Scientist: The site centres on a methionine that sits between a phenylalanine and a proline in a loop. The target is a membrane protein from an unclassified Sulfuricella, possibly just one domain of it.

Target: MLRALLTASLLLQLTACATTPAPIARGPFMPVSLKQALSAEAVGSRVRWGGMVISVAPLKTESCFEILSRPLDSDGEPQQTDQTEGRFIACGAGFYDPAAYPAGREITFVGSVQAPAECKIGAYEFSCPRLAIESLHLWPKLEPHYYRYYDPFWGPWPYRHPYWLY

Starting minibinder: QNPDSAEARKAAIEELRQIIREIQQPGRDAKKLIRQLEALLKRASEGLSIFVNSLIQALKEGSEEGIEMVIDKFEKAMAAQ

Here is the predicted structure of the unmutated complex.
């Protein structure tokens, strides 16, 4: 019993390190590109796509995200690169508050490819790949590179020393 | 050959069906099948390449669930045509 409890505790610690977030972890996923997603054969393919939030539009019974696509790393996180296949639309049932998903945040979806949506950037109209959301993960805000190591995240010493040191 | 012609598309679909039959046999040679799929990919239309790429990935990962998912999706897509 004691050896089994210690072994289980060690295994849990090992699995907590550098893992894909549970909402986006369960495959299998088809490697469908955004270009391929415009074809009829793509409809119904289960994919994992991600990138940067451009906007969220709540509608009557669903909400739709507009995303600038980015390649994903092995954990499913959008890479910090200028590379993109373009935009895709991800729609899910219910209300997604645009204030909770502001432009510039990084997000990953798991879902099913749908028939393309019609998209518009300014006066330019085009067919956009479309995804029906199964699950999603909103990544933490990006922080400056060096501040994770040397950032005085507690702030300068005076902030830890309130007036009323009583 | 033009991968978008009706004749080229039919030939590529039939080639993929033959590869799928081999994938479903006991004792399949995954490395051989991946090579065949990679060669087919060079001639596949964008739509067909979805299934070809997905089978390559599933074979490389050793994912039986992935293989079954792709085959099911392919058969449904062909039946709808």
């Amino acid at each position: 019993m004691l050896r089994a409890l210690l072994t289980a505790s060690l295994l849990l610690q090992l699995t907590a390190c550098a893992t894909t977030p549970a909402p986006i972890a369960r495959g299998p996923f088809m490697p469908v590109s955004l270009k391929q997603a415009l074809s009829a054969e793509a409809v119904g393919s289960r994919v994992r796509w991600g990138g940067m939030v451009i906007s969220v539009a709540p509608l009557k019974t669903e909400s739709c995200f507009e995303i600038l696509s980015r390649p994903l790393d092995s954990d499913g996180e959008p890479q910090q690169t200028d590379q993109t296949e373009g935009r895709f639309i991800a729609c899910g049932a219910g209300f997604y508050d645009p204030a909770a998903y502001p432009a510039g945040r990084e997000i990953t979806f798991v879902g099913s490819v749908q028939a393309p949506a019609e998209c518009k950037i300014g006066a330019y109209e085009f067919s956009c790949p479309r995804l029906a959301i199964e699950s999603l993960h909103l990544w933490p805000k990006l922080e400056p590179h060096y501040y994770r190591y040397y950032d005085p995240f507690w702030g300068p010493w005076p902030y830890r020393h309130p007036y009323w040191l009583y | 050959q033009n991968p978008d012609s009706a004749e080229a598309r039919k030939a590529a679909i039939e080639e993929l069906r033959q590869i799928i039959r081999e994938i479903q046999q006991p004792g399949r040679d995954a490395k051989k099948l991946i090579r065949q799929l990679e060669a087919l990919l060079k001639r596949a239309s964008e739509g067909l390449s979805i299934f070809v790429n997905s089978l390559i990935q599933a074979l490389k990962e050793g994912s039986e669930e992935g293989i079954e998912m792709v085959i099911d999706k392919f058969e449904k897509a062909m039946a709808a045509q």

How do they meet?

Colleague: Every structure and outcome here is a computational prediction, not an assay result. The binder's third and fourth helices lie against the target's loop around Met30, with nearby contacts including target Gln36 and Glu41.

Scientist: What does F51E+N53K do to the binder?

Colleague: It brings a large predicted loss. In helix 3, binder Phe51 rests against target Glu41, while Asn53 only grazes the target. The variant has no reliable pose, but a glutamate at 51 could repel Glu41. The template, meaning the best design so far, stays.

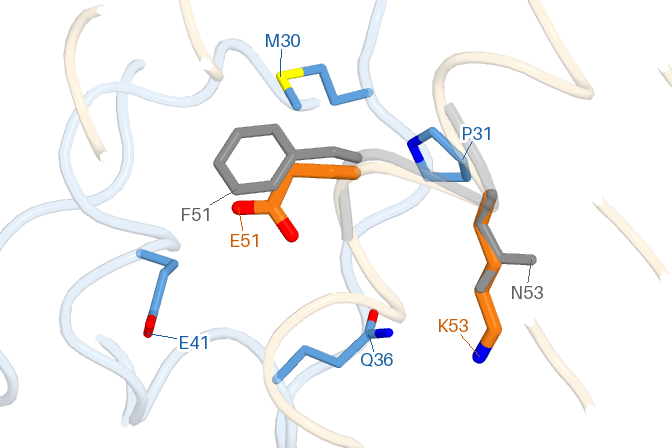
F51E+N53K overlaid on the template's pose near target Pro31, Gln36 and Glu41, with old side chains gray, new ones orange and target residues blue. The close-ups each come from a single predicted structure, whose polar contacts are dashed; the text follows the consensus of the predictions, so the two can differ.

Scientist: And S49T+Q57W?

Colleague: Predicted affinity decreases, and the pose becomes uncertain. Binder Ser49 hydrogen-bonds to target Gln36, and Gln57, also in helix 3, to the backbone of target Phe29. Threonine keeps a hydroxyl but adds a branch, and tryptophan may be too bulky to replace the amide.

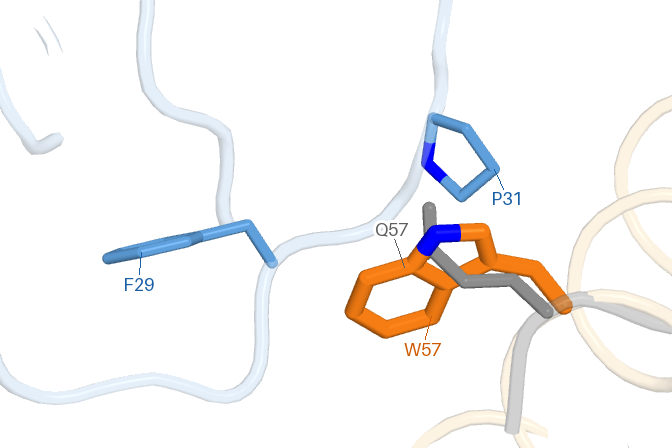
Q57W beside target Phe29 and Pro31.

Scientist: How about S49Q+F51K?

Colleague: That is predicted to destabilize the complex greatly, leaving no dependable pose. Lysine might seem a natural partner for target Glu41, but it gives up the broad face of binder Phe51, and glutamine may overshoot the serine's hydrogen bond. Either could be responsible.

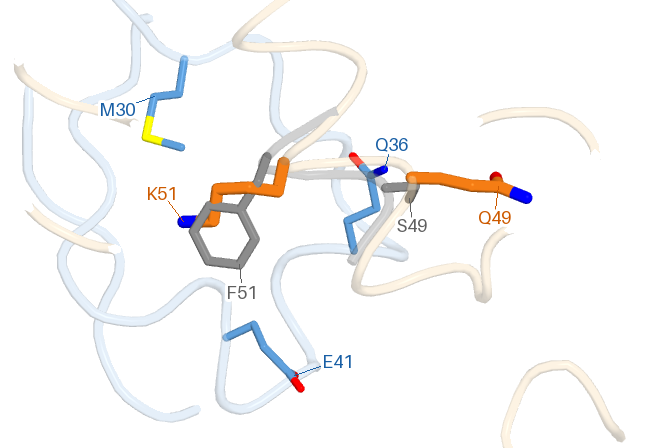
S49Q+F51K overlaid on the template's pose near target Gln36 and Glu41.

Scientist: What comes of G27N+A58F?

Colleague: A large predicted gain, so this becomes the template. Binder position 27, in a loop, makes no lasting contact before or after. Ala58 in helix 3 makes none either, but Phe58 reaches target Pro28 and Met30. Covering those nonpolar side chains with a ring is the likely explanation, though the substitutions are not separated.

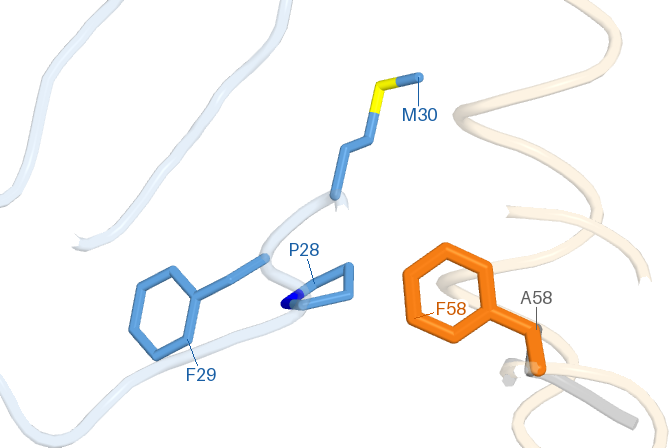
A58F beside target Pro28, Phe29 and Met30.

Scientist: And Q36M+K73N on top of that?

Colleague: It is computed to be favorable, and both substitutions are carried forward. The binder's own position 36, in helix 2, stays off the interface. In helix 4, Lys73 lies against target Met30, Gly44 and Ser45 and bonds to the Glu41 and Val43 backbone; Asn73 makes just a hydrogen bond to the Gly44 backbone. Meanwhile binder Phe58 gains target Phe29, and binder Ala77 and Gln81 engage Glu41. Perhaps the shorter side chain lets the helix settle closer.

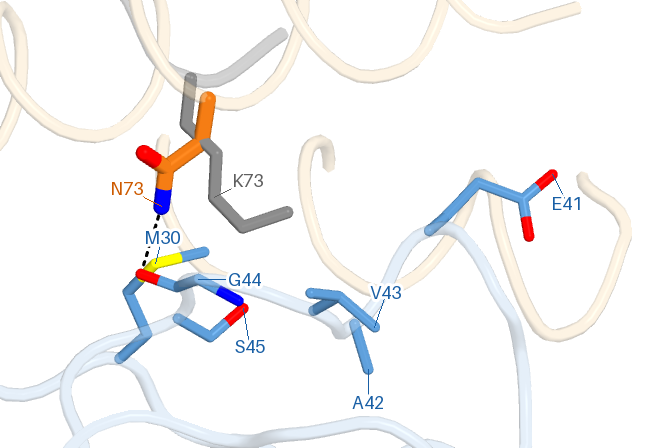
K73N beside target Met30, Glu41, Val43, Gly44 and Ser45.

Scientist: Where does S54D+E65L lead?

Colleague: To a steep decrease in predicted affinity, with no trustworthy pose. Binder Ser54 in helix 3 touches target Met30, and Glu65 in helix 4 touches Pro28. Pressing a charged aspartate against methionine is plausibly costly, although the leucine may contribute.

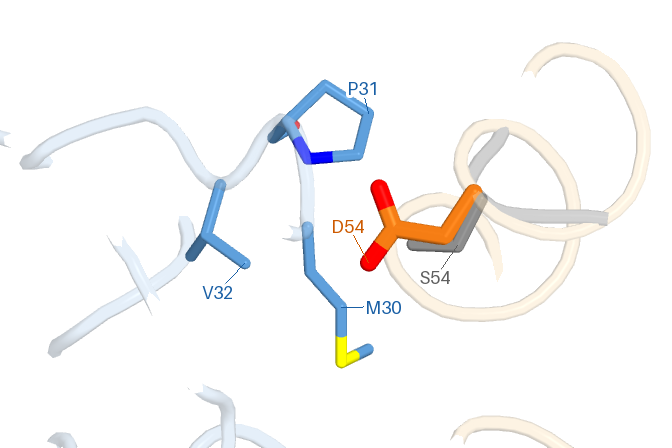
S54D overlaid on the template's pose near target Met30, Pro31 and Val32.

Scientist: What about F51L+F58V?

Colleague: The pair is computed to be highly unfavorable, and its placement is uncertain. Both substitutions stay hydrophobic, but the binder loses one ring against target Glu41 and another across Pro28, Phe29 and Met30. Size and shape seem to matter beyond greasiness.

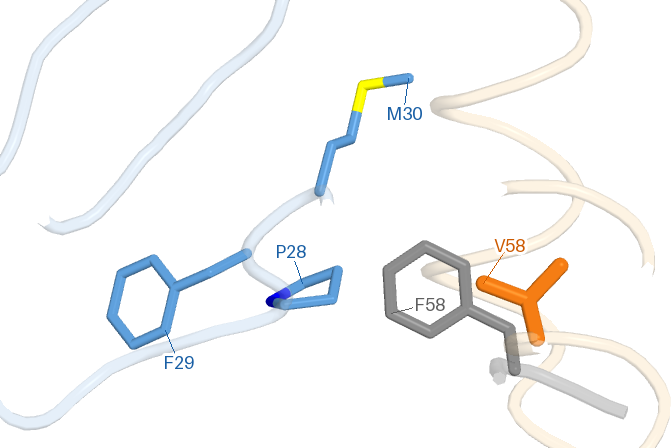
F58V beside target Pro28, Phe29 and Met30.

Scientist: How does S49E+V70L fare?

Colleague: It gives a large predicted loss. Leucine at binder position 70, in helix 4, touches target Met30 just as valine does. Glu49, however, drops the bond to target Gln36 and only brushes Glu41, a like charge. Binder Glu46 also leaves target Lys35 and Gln36, and Ala77 leaves Glu41, suggesting a wider disturbance.

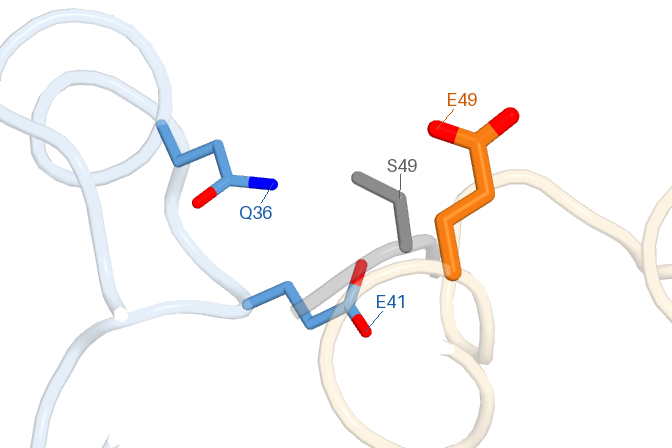
S49E beside target Gln36 and Glu41.

Scientist: And N53R+F58Y?

Colleague: Predicted affinity decreases sharply. Binder Arg53 remains marginal, like the asparagine. Tyr58 keeps target Pro28 and bonds to the Phe29 backbone, but no longer covers Met30. Binder Gln57 and Asn73 lose their backbone hydrogen bonds, despite new packing elsewhere. The added hydroxyl may displace Gln57 from its partner.

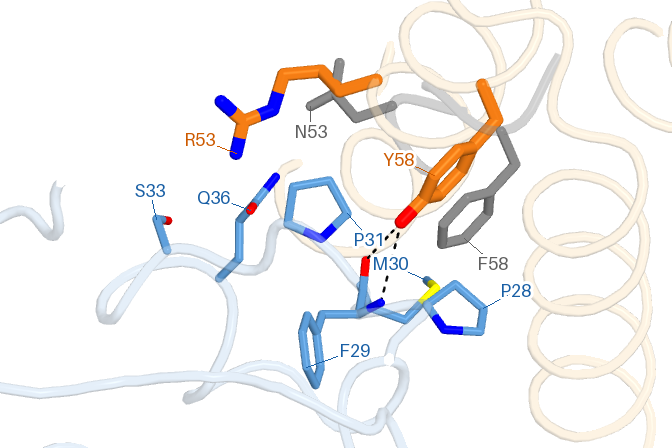
N53R+F58Y beside target Pro28, Phe29, Met30 and Gln36.

Scientist: What happens with F51W+E65Q?

Colleague: It is predicted to destabilize the complex. Binder Trp51 still meets target Glu41, and Gln65 still meets Pro28, but binder Ala77 and Gln81 lose hold of Glu41. The larger ring might crowd the end of helix 4 away.

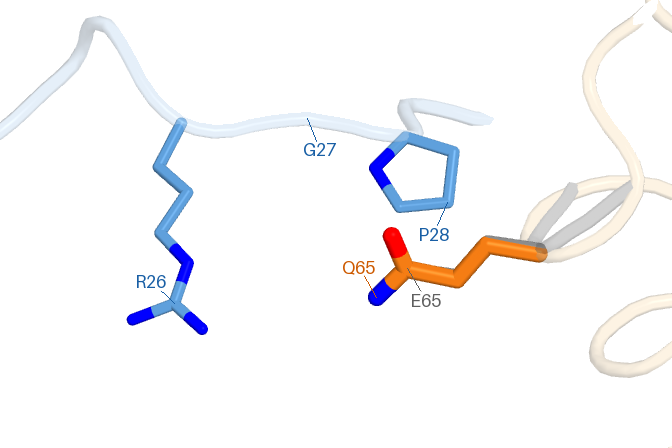
E65Q beside target Arg26, Gly27 and Pro28.

Scientist: And F58A+N73T?

Colleague: The result is a predicted loss. Binder Ala58 cannot reach the target loop, and Thr73 exchanges the Gly44 hydrogen bond for contact with target Met30. Binder Phe51 also picks up Met30, while Ile50 loses Glu41. The new contacts apparently do not repay the missing ring and bond.

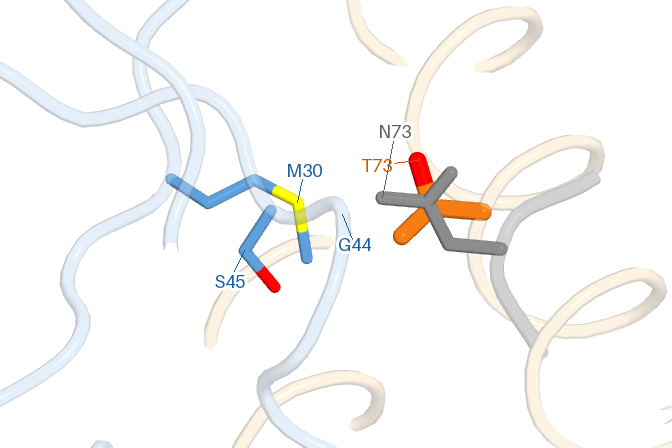
N73T beside target Met30, Gly44 and Ser45.

Scientist: What is the effect of E46T+S54W?

Colleague: It is computed to be very unfavorable, with no convincing pose. Binder Glu46, in helix 3, lies along target Lys35 and Gln36, and threonine lacks its reach and complementary charge. Tryptophan probably needs more room than binder Ser54 has beside Met30.

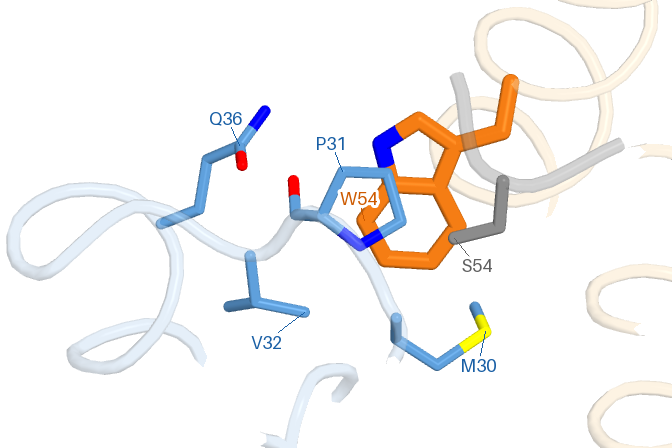
S54W beside target Met30, Pro31, Val32 and Gln36.

Scientist: How about S49R+M69A?

Colleague: Predicted affinity decreases. Binder Arg49 merely skims target Gln36, and trimming Met69 in helix 4 removes its packing against target Pro28 and Met30, probably exposing nonpolar surface. Binder Glu46 also loses target Lys35, and Ile50 loses Val32.

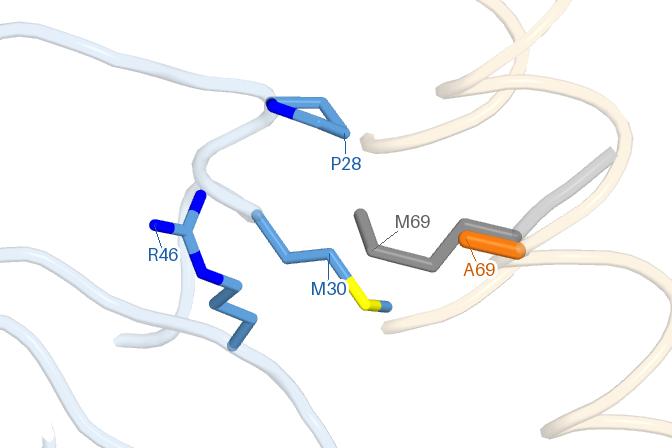
M69A beside target Pro28, Met30 and Arg46.

Scientist: And S49H+E65W?

Colleague: A large predicted loss follows. Binder Trp65 touches target Pro28 as glutamate does, finding no new partner. His49 forfeits the bond to target Gln36, while binder Glu46 loses its contacts and Ile50 slips off Val32. Bulk at 49 may lift this end of helix 3.

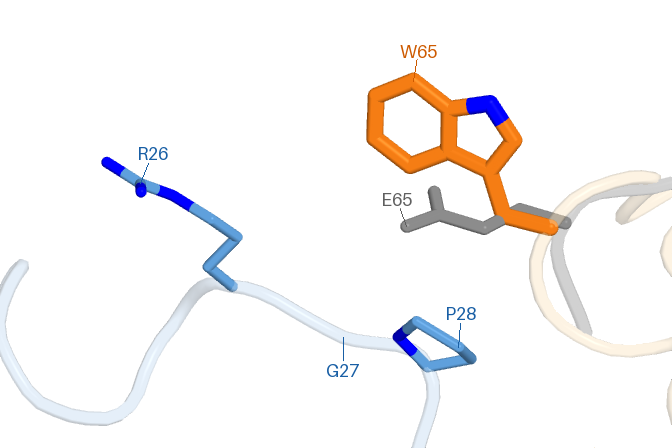
E65W beside target Arg26, Gly27 and Pro28.

Scientist: What does E46F+I50K give?

Colleague: It is predicted to destabilize the complex severely, and no pose is reliable. Binder Ile50, in helix 3, nestles among target Val32, Gln36, Glu41 and Ala42, where lysine would probably bury a charge. Phenylalanine at 46 also removes the acid beside target Lys35.

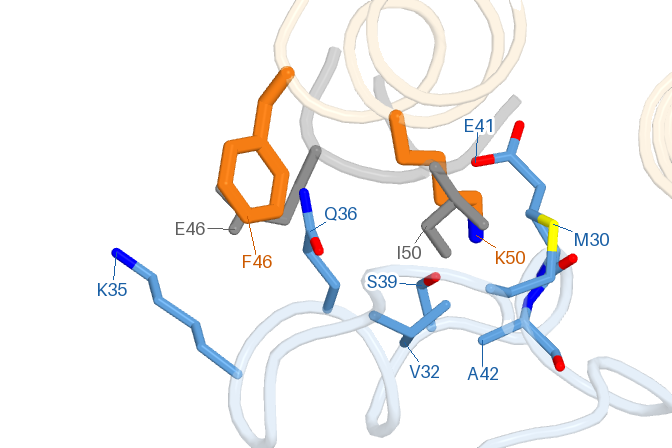
E46F+I50K beside target Val32, Lys35, Gln36, Glu41 and Ala42.

Scientist: And I50Q+G66R?

Colleague: Predicted affinity decreases greatly, and the binding arrangement is unclear. Glutamine is uncharged, but still puts a polar group in binder Ile50's partly nonpolar niche. Gly66, in helix 4, is just within reach of target Pro28, so arginine there might clash.

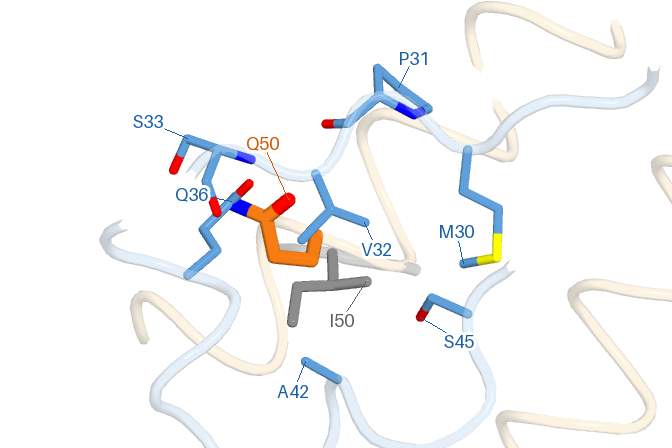
I50Q overlaid on the template's pose near target Val32, Gln36 and Ala42.

Scientist: Which design comes out best overall?

Colleague: The template carrying G27N+A58F and Q36M+K73N, with a large predicted gain over the start and a confidently modelled interface.

Final minibinder: QNPDSAEARKAAIEELRQIIREIQQPNRDAKKLIRMLEALLKRASEGLSIFVNSLIQFLKEGSEEGIEMVIDNFEKAMAAQ

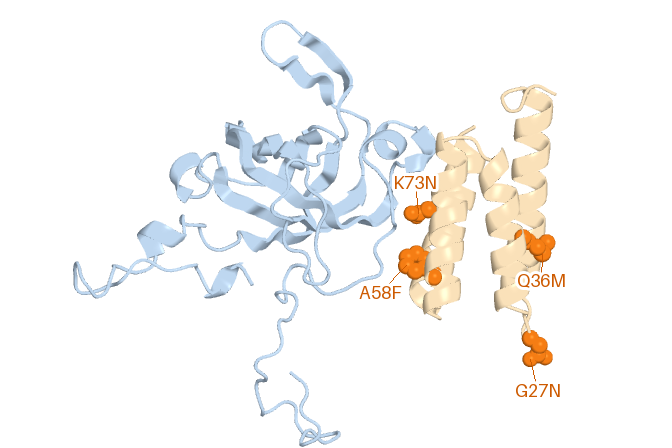
The whole final complex, with the target pale blue, the binder pale orange and side chains that differ from the start as orange spheres.

Scientist: So what does this target want from a binder?

Colleague: The predictions favor nonpolar cover over target Pro28 and Met30, from binder Phe58 and Met69, with Val70 and a small, uncharged Ser54 alongside. They favor isoleucine at binder position 50, against target Val32 and Ala42, and phenylalanine at 51, against Glu41. Around these, they favor polar side chains of suitable reach: binder Ser49 for target Gln36, Gln57 and Asn73 for the Phe29 and Gly44 backbone, Gln81 for Glu41, and Glu46 beside Lys35.

Because the substitutions come in pairs, individual blame remains an inference. Still, the predictions argue against enlarging binder positions 49 or 54, making 50 polar, shortening 69, or replacing either phenylalanine, even with another aromatic residue.